Designing a nanobody against ribosomal protein bS6

The target is small ribosomal subunit protein bS6 from Spirochaetota.

Target sequence: MNRKYEIAFLLREGEPTEHALTRIKENLEKNKSSILKEEKSGVRDLAYEIRKKREKFHRAFYYFIKADARIESLPEIERIFKLDEDIIRYMILVEE

Starting nanobody, numbered sequentially along the chain: QVQLQESGGGLVQAGGSLRLSCAASGTVYDILRMGWYRQAPGKERELVAGIRIFGGPTYADSVKSRFTISRDNAKNTVYLQMNSLKPEDTAVYYCAAVVLSPISKTYWGQGTQVTVSS

Co-folded model of the target and the binder:
Amino acid sequence: MNRKYEIAFLLREGEPTEHALTRIKENLEKNKSSILKEEKSGVRDLAYEIRKKREKFHRAFYYFIKADARIESLPEIERIFKLDEDIIRYMILVEE
Amino acid sequence: QVQLQESGGGLVQAGGSLRLSCAASGTVYDILRMGWYRQAPGKERELVAGIRIFGGPTYADSVKSRFTISRDNAKNTVYLQMNSLKPEDTAVYYCAAVVLSPISKTYWGQGTQVTVSS
């Protein structure tokens, strides 16, 4: 059973951005999910320093998607997102 | 940090109109969704209208066709046009923003009173 979600990402800037974008799309496809819309808002300064795995971030690439995701696959989708070193942060919002 | 400031509330006779404004400042790029909630005395706060990242506006059934939410991206401001007001619409109206933040995900304005007299 699929449901629609809005997902916001903070990605590492530079070359890692394209690698993360590719892996995000692959993660969804592998889990019988798809991207309906996307918006690449670009690199911006963060309001606060973010630390992830002993690395400090002051800037991030803002990326937004509308996804049609299999509900049963969300835990695996999130597990992979959390392990991705190029995804600094994400937030999943139910569309409806 | 995001700060939200509401304005436009007041006293109006039934059948009248009001336009609420909510200006956002601070780290506005972190705002994912914005909307209006209201709380009447003795009742729980309820969603009135909202704007999502990609979707169009959403409305509570009780205000559909009478209220319109809109956004001016250049001013980082969200409006609620309230027409055909009823005494039942009397409440404190709160602007809310869902924010991409490590700490808090929802920020609230101070609220603006709307009173509809019969």

All structures and effects on binding described here are computed predictions, not measurements.

(1) Problem: Does R33M+L100D+P102D strengthen the starting nanobody's binding? Solution: No, predicted binding gets much weaker, and the start remains the reference. In the start, the binder's R33 (CDR1) forms a salt bridge with target E6, L100 (CDR3) rests on target L10, R89 and M91, and P102 meets target R89. The variant cannot be placed reliably. Losing a charge pair and bringing acids to a partly hydrophobic patch could both contribute.

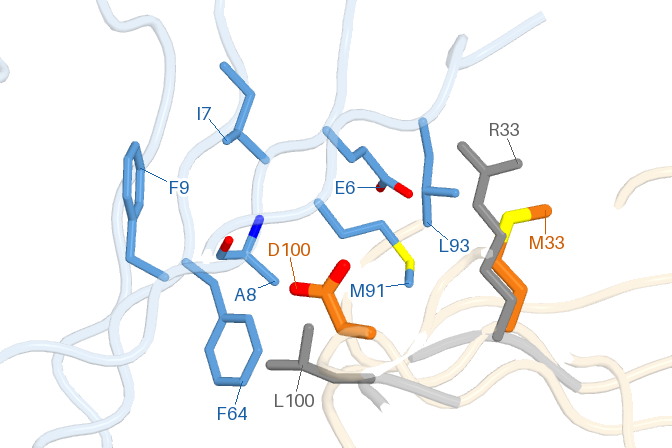
L100D and R33M on the earlier pose near target E6, M91 and L93, with old side chains gray, new ones orange and target residues blue. Throughout, dashed lines are the polar contacts of just the one model drawn; a bond that most other predictions lack is treated as absent in the text.

(2) Problem: Does R52F+F54Y+V99I do anything to binding at all? Solution: Yes, it strengthens predicted binding and becomes the reference. The binder shifts, and in CDR2, position 52 trades a salt bridge with target E95 for packing against target E6, A8, F64 and L93, a largely nonpolar patch that plausibly suits a ring. Position 54 leaves the site around target E6 and K66 to lie against target R44 and Y62, its backbone hydrogen-bonding to target S41. CDR1 moves onto target Y48, while position 99 still only grazes target M91. No single edit can take the credit.

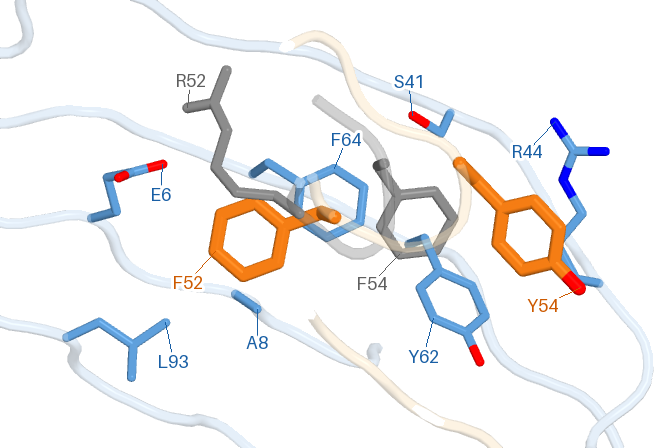
F54Y and R52F near target A8, R44, Y62 and F64, with the old binder laid onto the new pose.

(3) Problem: How does binding shift, if at all, with D30F+L100Q+S104K? Solution: It shifts sharply downward in the prediction, and no dependable pose emerges. In the reference, the binder's D30 hydrogen-bonds to the backbone of target A47, which a phenylalanine side chain cannot do. The binder's L100 covers target L10 and M91, and S104 also touches that methionine, so added polarity and charge may fit poorly.

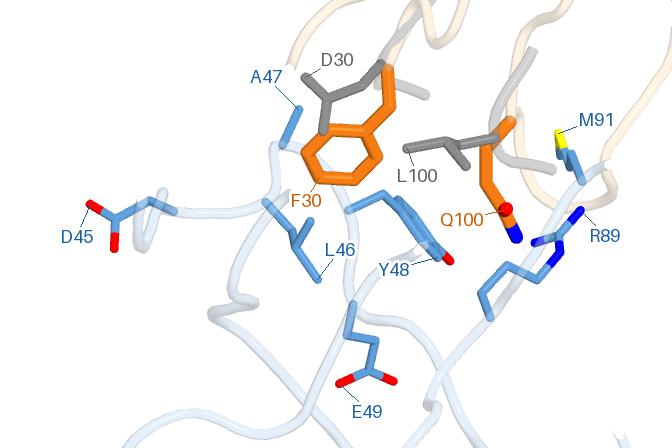
D30F and L100Q on the earlier pose, near target A47, Y48, R89 and M91.

(4) Problem: What is the likely effect of Y29F+P102A? Solution: A large loss in predicted binding. The binder's positions 28 and 29 lose target Y48, which its S101 meets instead, and its D30 and L32 lose target A47 and A8. The binder's P102 only brushes target R89 in the reference, so direct contacts hardly explain such disruption, though proline's rigidity may help shape CDR3.

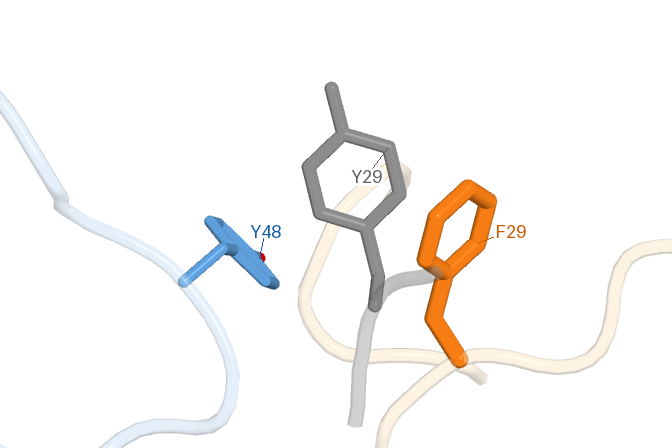
Y29F beside target Y48.

(5) Problem: Is the Y54W+S101D variant a stronger or weaker binder than the reference? Solution: Much weaker, by prediction, and its placement is uncertain. The larger tryptophan may not fit where the binder's Y54 lies against target R44 and Y62. The binder's S101 bonds to target R89 through its backbone, which aspartate could also do, but this variant does not separate the edits.

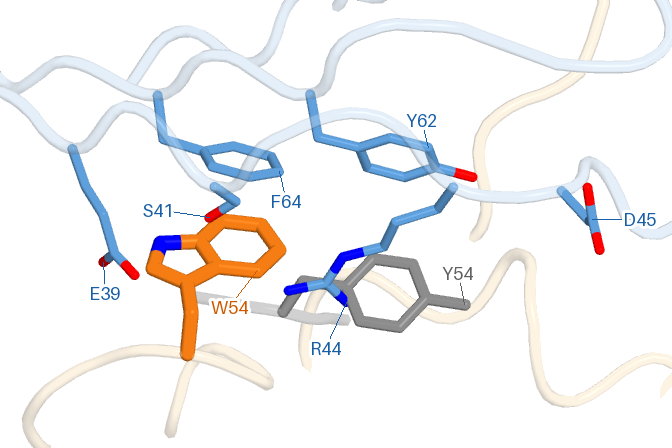
Y54W near target S41, R44 and Y62.

(6) Problem: Does I53R+Y54F strengthen binding? Solution: No, modelled binding gets far weaker. Both CDR2 residues leave target Y62 as the binder shifts: R53 pairs with target E39, and F54 returns to its starting site around target E6 and K66. CDR1 loses target Y48 and its bond to target A47, and the new salt bridge apparently cannot compensate.

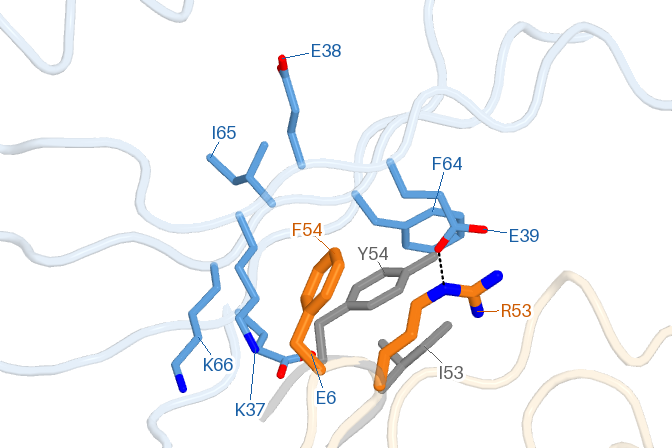
Y54F and I53R near target E6, E39 and F64, with the old binder laid onto the new pose.

(7) Problem: Does Y29F+S101D do anything to binding? Solution: Yes, it strengthens predicted binding, and both edits join the reference. The binder's F29 rests on target Y48 as tyrosine does, and D101 keeps the backbone bond to target R89. These unchanged contacts do not explain the gain, although an acid near that arginine may help. Suspicion for variants 4 and 5 now falls on P102A and Y54W.

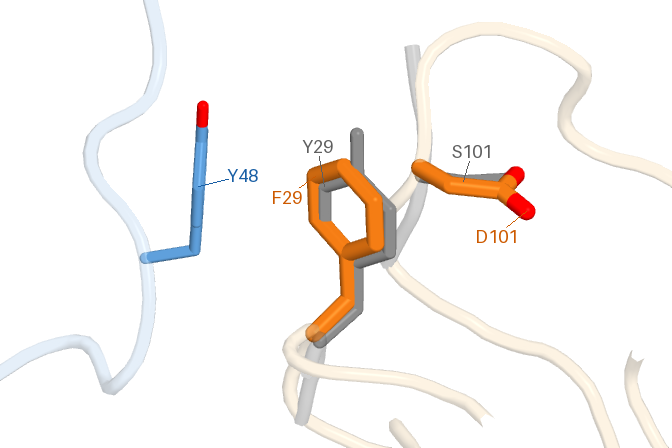
Y29F and S101D, with target Y48.

(8) Problem: How does binding shift, if at all, with Y54F+I99V? Solution: Predicted binding drops steeply, with no trustworthy pose. The binder's I99 has no lasting target contact, whereas Y54 sits against target R44 and Y62. Losing the tyrosine hydroxyl is the likelier cause, even though the bond to target S41 comes from the backbone.

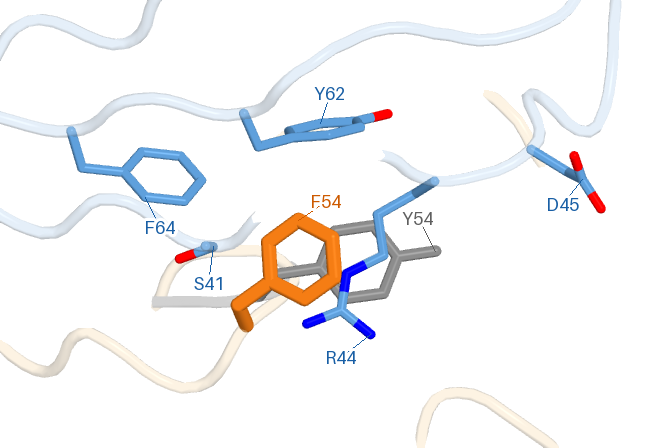
Y54F on the earlier pose, near target S41, R44 and Y62.

(9) Problem: What is the likely effect of I53R+G56S+I103L? Solution: A large computed loss in binding. The binder's R53 again leaves target Y62 for a salt bridge with target E39, and the shifted CDR1 lets go of target Y48. Position 56 swaps its backbone bond to target E39 for bonds to target K66 and E95, while position 103 in CDR3 stays uninvolved. Arginine may draw CDR2 into a less favorable arrangement.

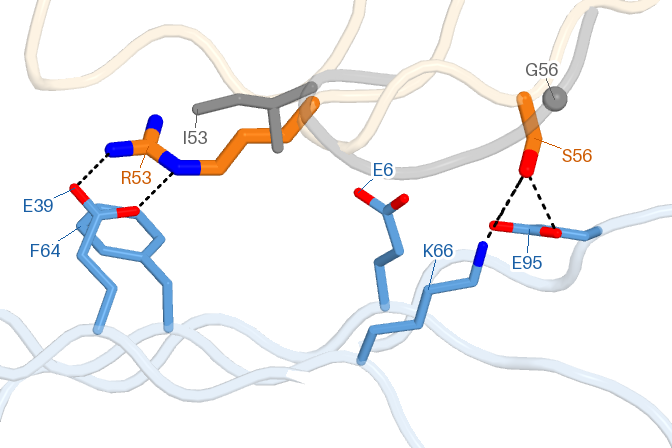
I53R and G56S near target E39, K66 and E95, with the old binder laid onto the new pose.

(10) Problem: Is Y54F+G56S+I103L stronger or weaker than the reference? Solution: Far weaker in the prediction. The binder's F54 moves back to the site around target E6, S56 bonds to target K66 and E95, and L103 finds no steady partner. CDR1 gives up target Y48 for its starting contacts. Phenylalanine is well surrounded here, yet snug local packing need not make a better interface.

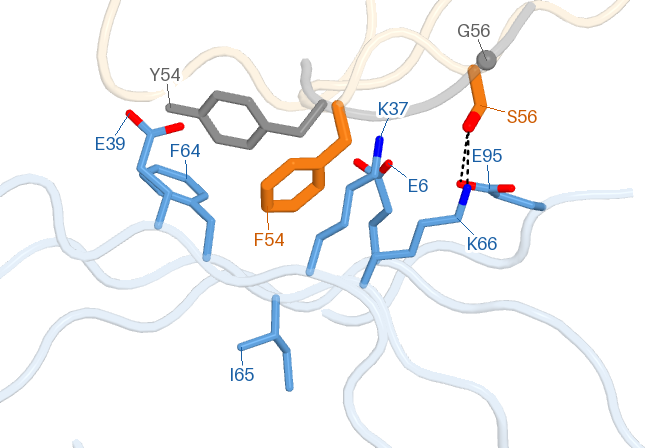
Y54F and G56S near target E6, F64, K66 and E95, with the old binder laid onto the new pose.

(11) Problem: Does I53R+Y54F+I103L strengthen binding? Solution: No, predicted binding gets weaker. As in variant 6, the binder's R53 and F54 abandon target Y62 for the region of target E6 and E39, and CDR1 releases target Y48. The binder's L103 remains off the interface. The contacts do not show why this loss is milder.

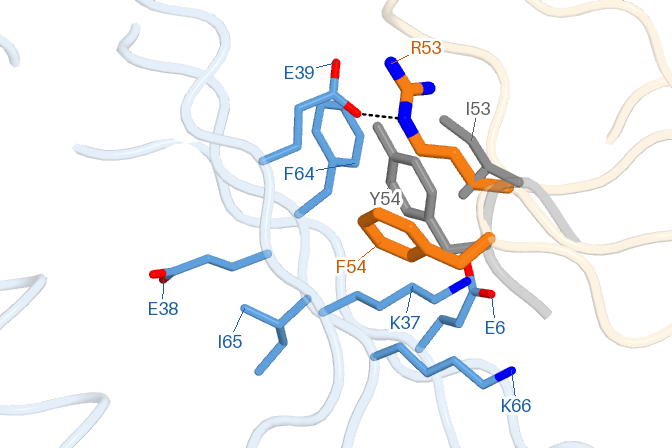
Y54F and I53R near target E6, E39 and K66, with the old binder laid onto the new pose.

(12) Problem: Does Y54F+P102A affect binding at all? Solution: Yes, it greatly weakens predicted binding and leaves the pose unresolved. One edit alters the ring lying on target R44 and Y62, and the other may loosen CDR3 at a position without steady target contact. Both appear in earlier losses, so either could be responsible.

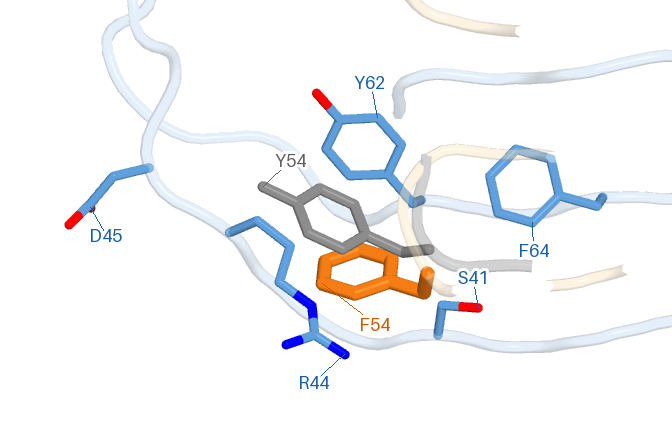
Y54F on the earlier pose, beside target R44, Y62 and F64.

(13) Problem: How does binding shift, if at all, with V28R+Y54F+D101E? Solution: Modelled binding falls a long way, without a reliable pose. Besides removing the hydroxyl at binder position 54, the variant puts a long, charged side chain where V28 meets target Y48, and lengthens the acid whose backbone bonds to target R89. The effects cannot be separated.

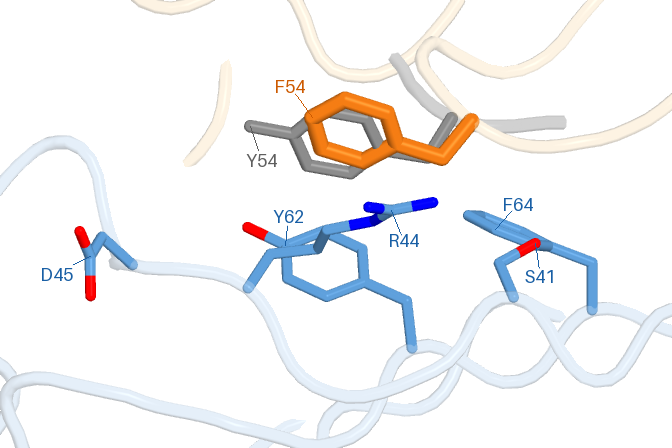
Y54F among target S41, R44, D45 and Y62.

(14) Problem: What is the likely effect of G56S+I103L? Solution: No real change in predicted binding, so the reference stays. The binder's S56 keeps the backbone bond to target E39 and adds a side-chain bond to it, perhaps offset by the cost of displacing water. Position 103 still has no stable contact. Since this pair is tolerated, the losses in variants 9 and 10 point to I53R and Y54F, respectively.

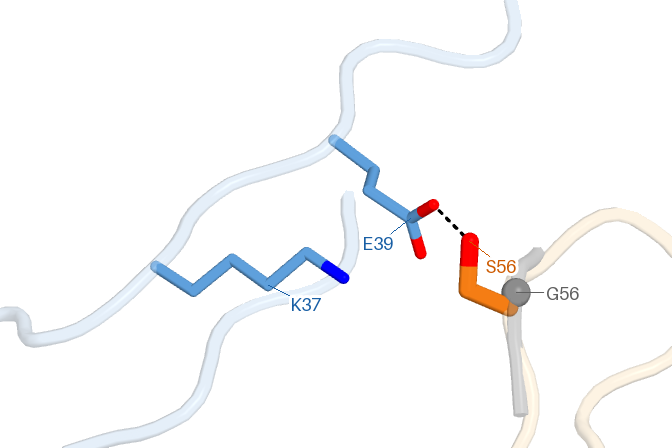
G56S near target K37 and E39.

(15) Problem: Is D30Y+G56R+S104D stronger or weaker than the reference? Solution: It is predicted to be much weaker, with no settled placement. The edits replace three hydrogen-bonding binder residues: D30 at target A47, G56 at target E39 and S104 at target R89. Although R56 and D104 would oppose their partners in charge, added bulk or altered geometry may outweigh any attraction.

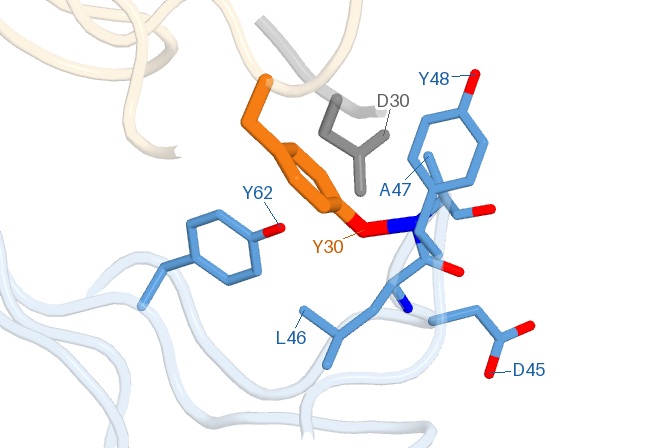
D30Y near target A47, Y48 and Y62.

(16) Problem: Does L32V+P102A strengthen binding? Solution: No, computed binding gets far weaker, and the pose is uncertain. The binder's L32 in CDR1 reaches target A8 and M91, a hydrophobic surface the shorter valine may miss. Its P102 lacks a steady contact but may matter for loop shape, so the cause remains open.

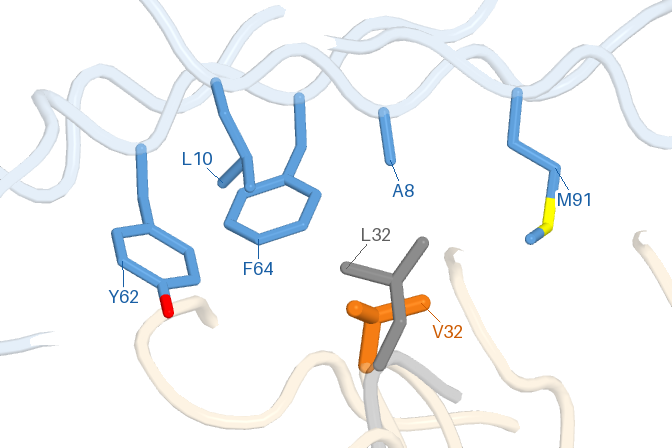
L32V near target A8, L10 and M91.

(17) Problem: Does L32V+I103L do anything to binding? Solution: Yes, it weakens predicted binding severely. The binder's V32 loses hold of target A8 and M91, and its D101 and S104 lose their bonds to target R89. Because I103L stays off the interface and is tolerated in variant 14, valine's shorter reach is the probable cause.

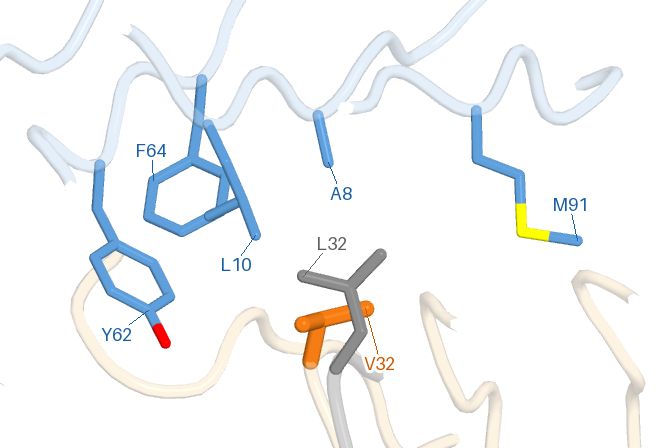
L32V with target A8, F64 and M91.

(18) Problem: How does binding shift, if at all, with R33Y+I53V+G55S? Solution: It shifts far downward in the prediction, leaving no credible pose. Tyrosine cannot reproduce the salt bridge from the binder's R33 to target E6, and valine offers target Y62 less surface than isoleucine. Serine adds a side chain where the binder's G55 skims target E39, S41 and F64. Any of these could contribute.

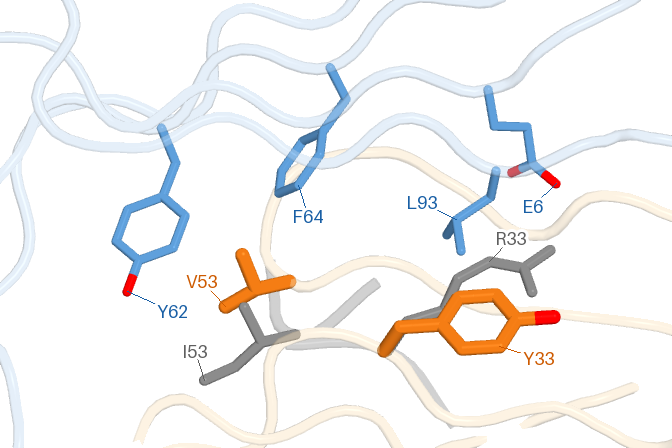
R33Y and I53V on the earlier pose, near target E6, Y62, F64 and L93.

(19) Problem: What is the likely effect of I99V+I103L? Solution: Predicted binding stays about the same, and the reference is kept. Neither CDR3 position holds a target contact before or after, which may be why these conservative edits pass unnoticed. This also supports Y54F as the cause of the loss in variant 8.

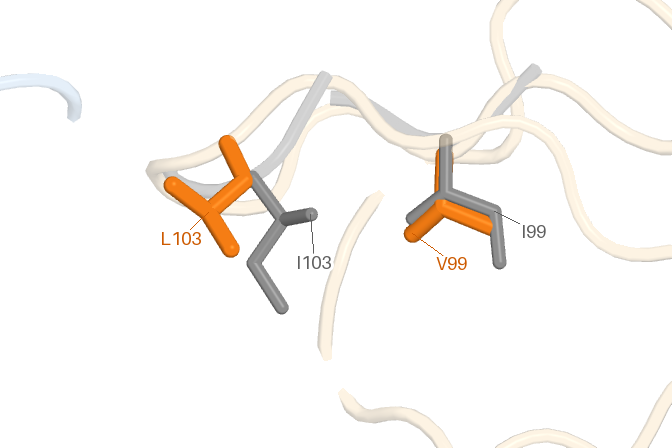
I99V and I103L, with no target residue close enough to draw.

The best design overall is variant 7, which carries Y29F+R52F+F54Y+V99I+S101D. It is predicted to bind far better than the start, with a confidently modelled interface.

Final sequence: QVQLQESGGGLVQAGGSLRLSCAASGTVFDILRMGWYRQAPGKERELVAGIFIYGGPTYADSVKSRFTISRDNAKNTVYLQMNSLKPEDTAVYYCAAVILDPISKTYWGQGTQVTVSS

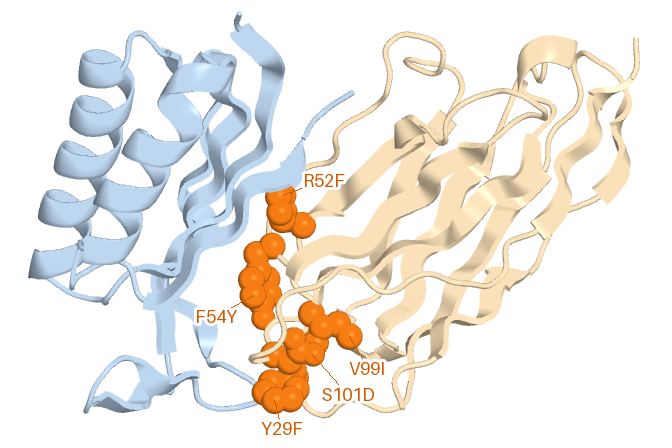
The final complex, with the target pale blue, the binder pale orange and side chains that differ from the start as orange spheres.

The predictions favor a binder that covers the nonpolar face of the target's strands: leucine at 32 on target A8 and M91, phenylalanine at 52 on target A8, F64 and L93, and leucine at 100 on target L10. They also favor isoleucine at 53 and tyrosine at 54 against target Y62, with valine at 28 and an aromatic ring at 29 on target Y48. Polar contacts surround this packing, joining the binder's R33 to target E6, D30 to the backbone of target A47, and S104 and the D101 backbone to target R89. The evidence is clearest for binder positions 32, 53 and 54, while the others rest on combined edits.

The predictions argue against shortening the binder's L32, and against arginine at 53 or phenylalanine at 54, which tend to move it away from target Y48. Keeping its P102 also looks prudent, since every variant replacing it fares much worse. Small edits at binder positions 56, 99 and 103 appear tolerated, but the pairs tried there bring no predicted gain.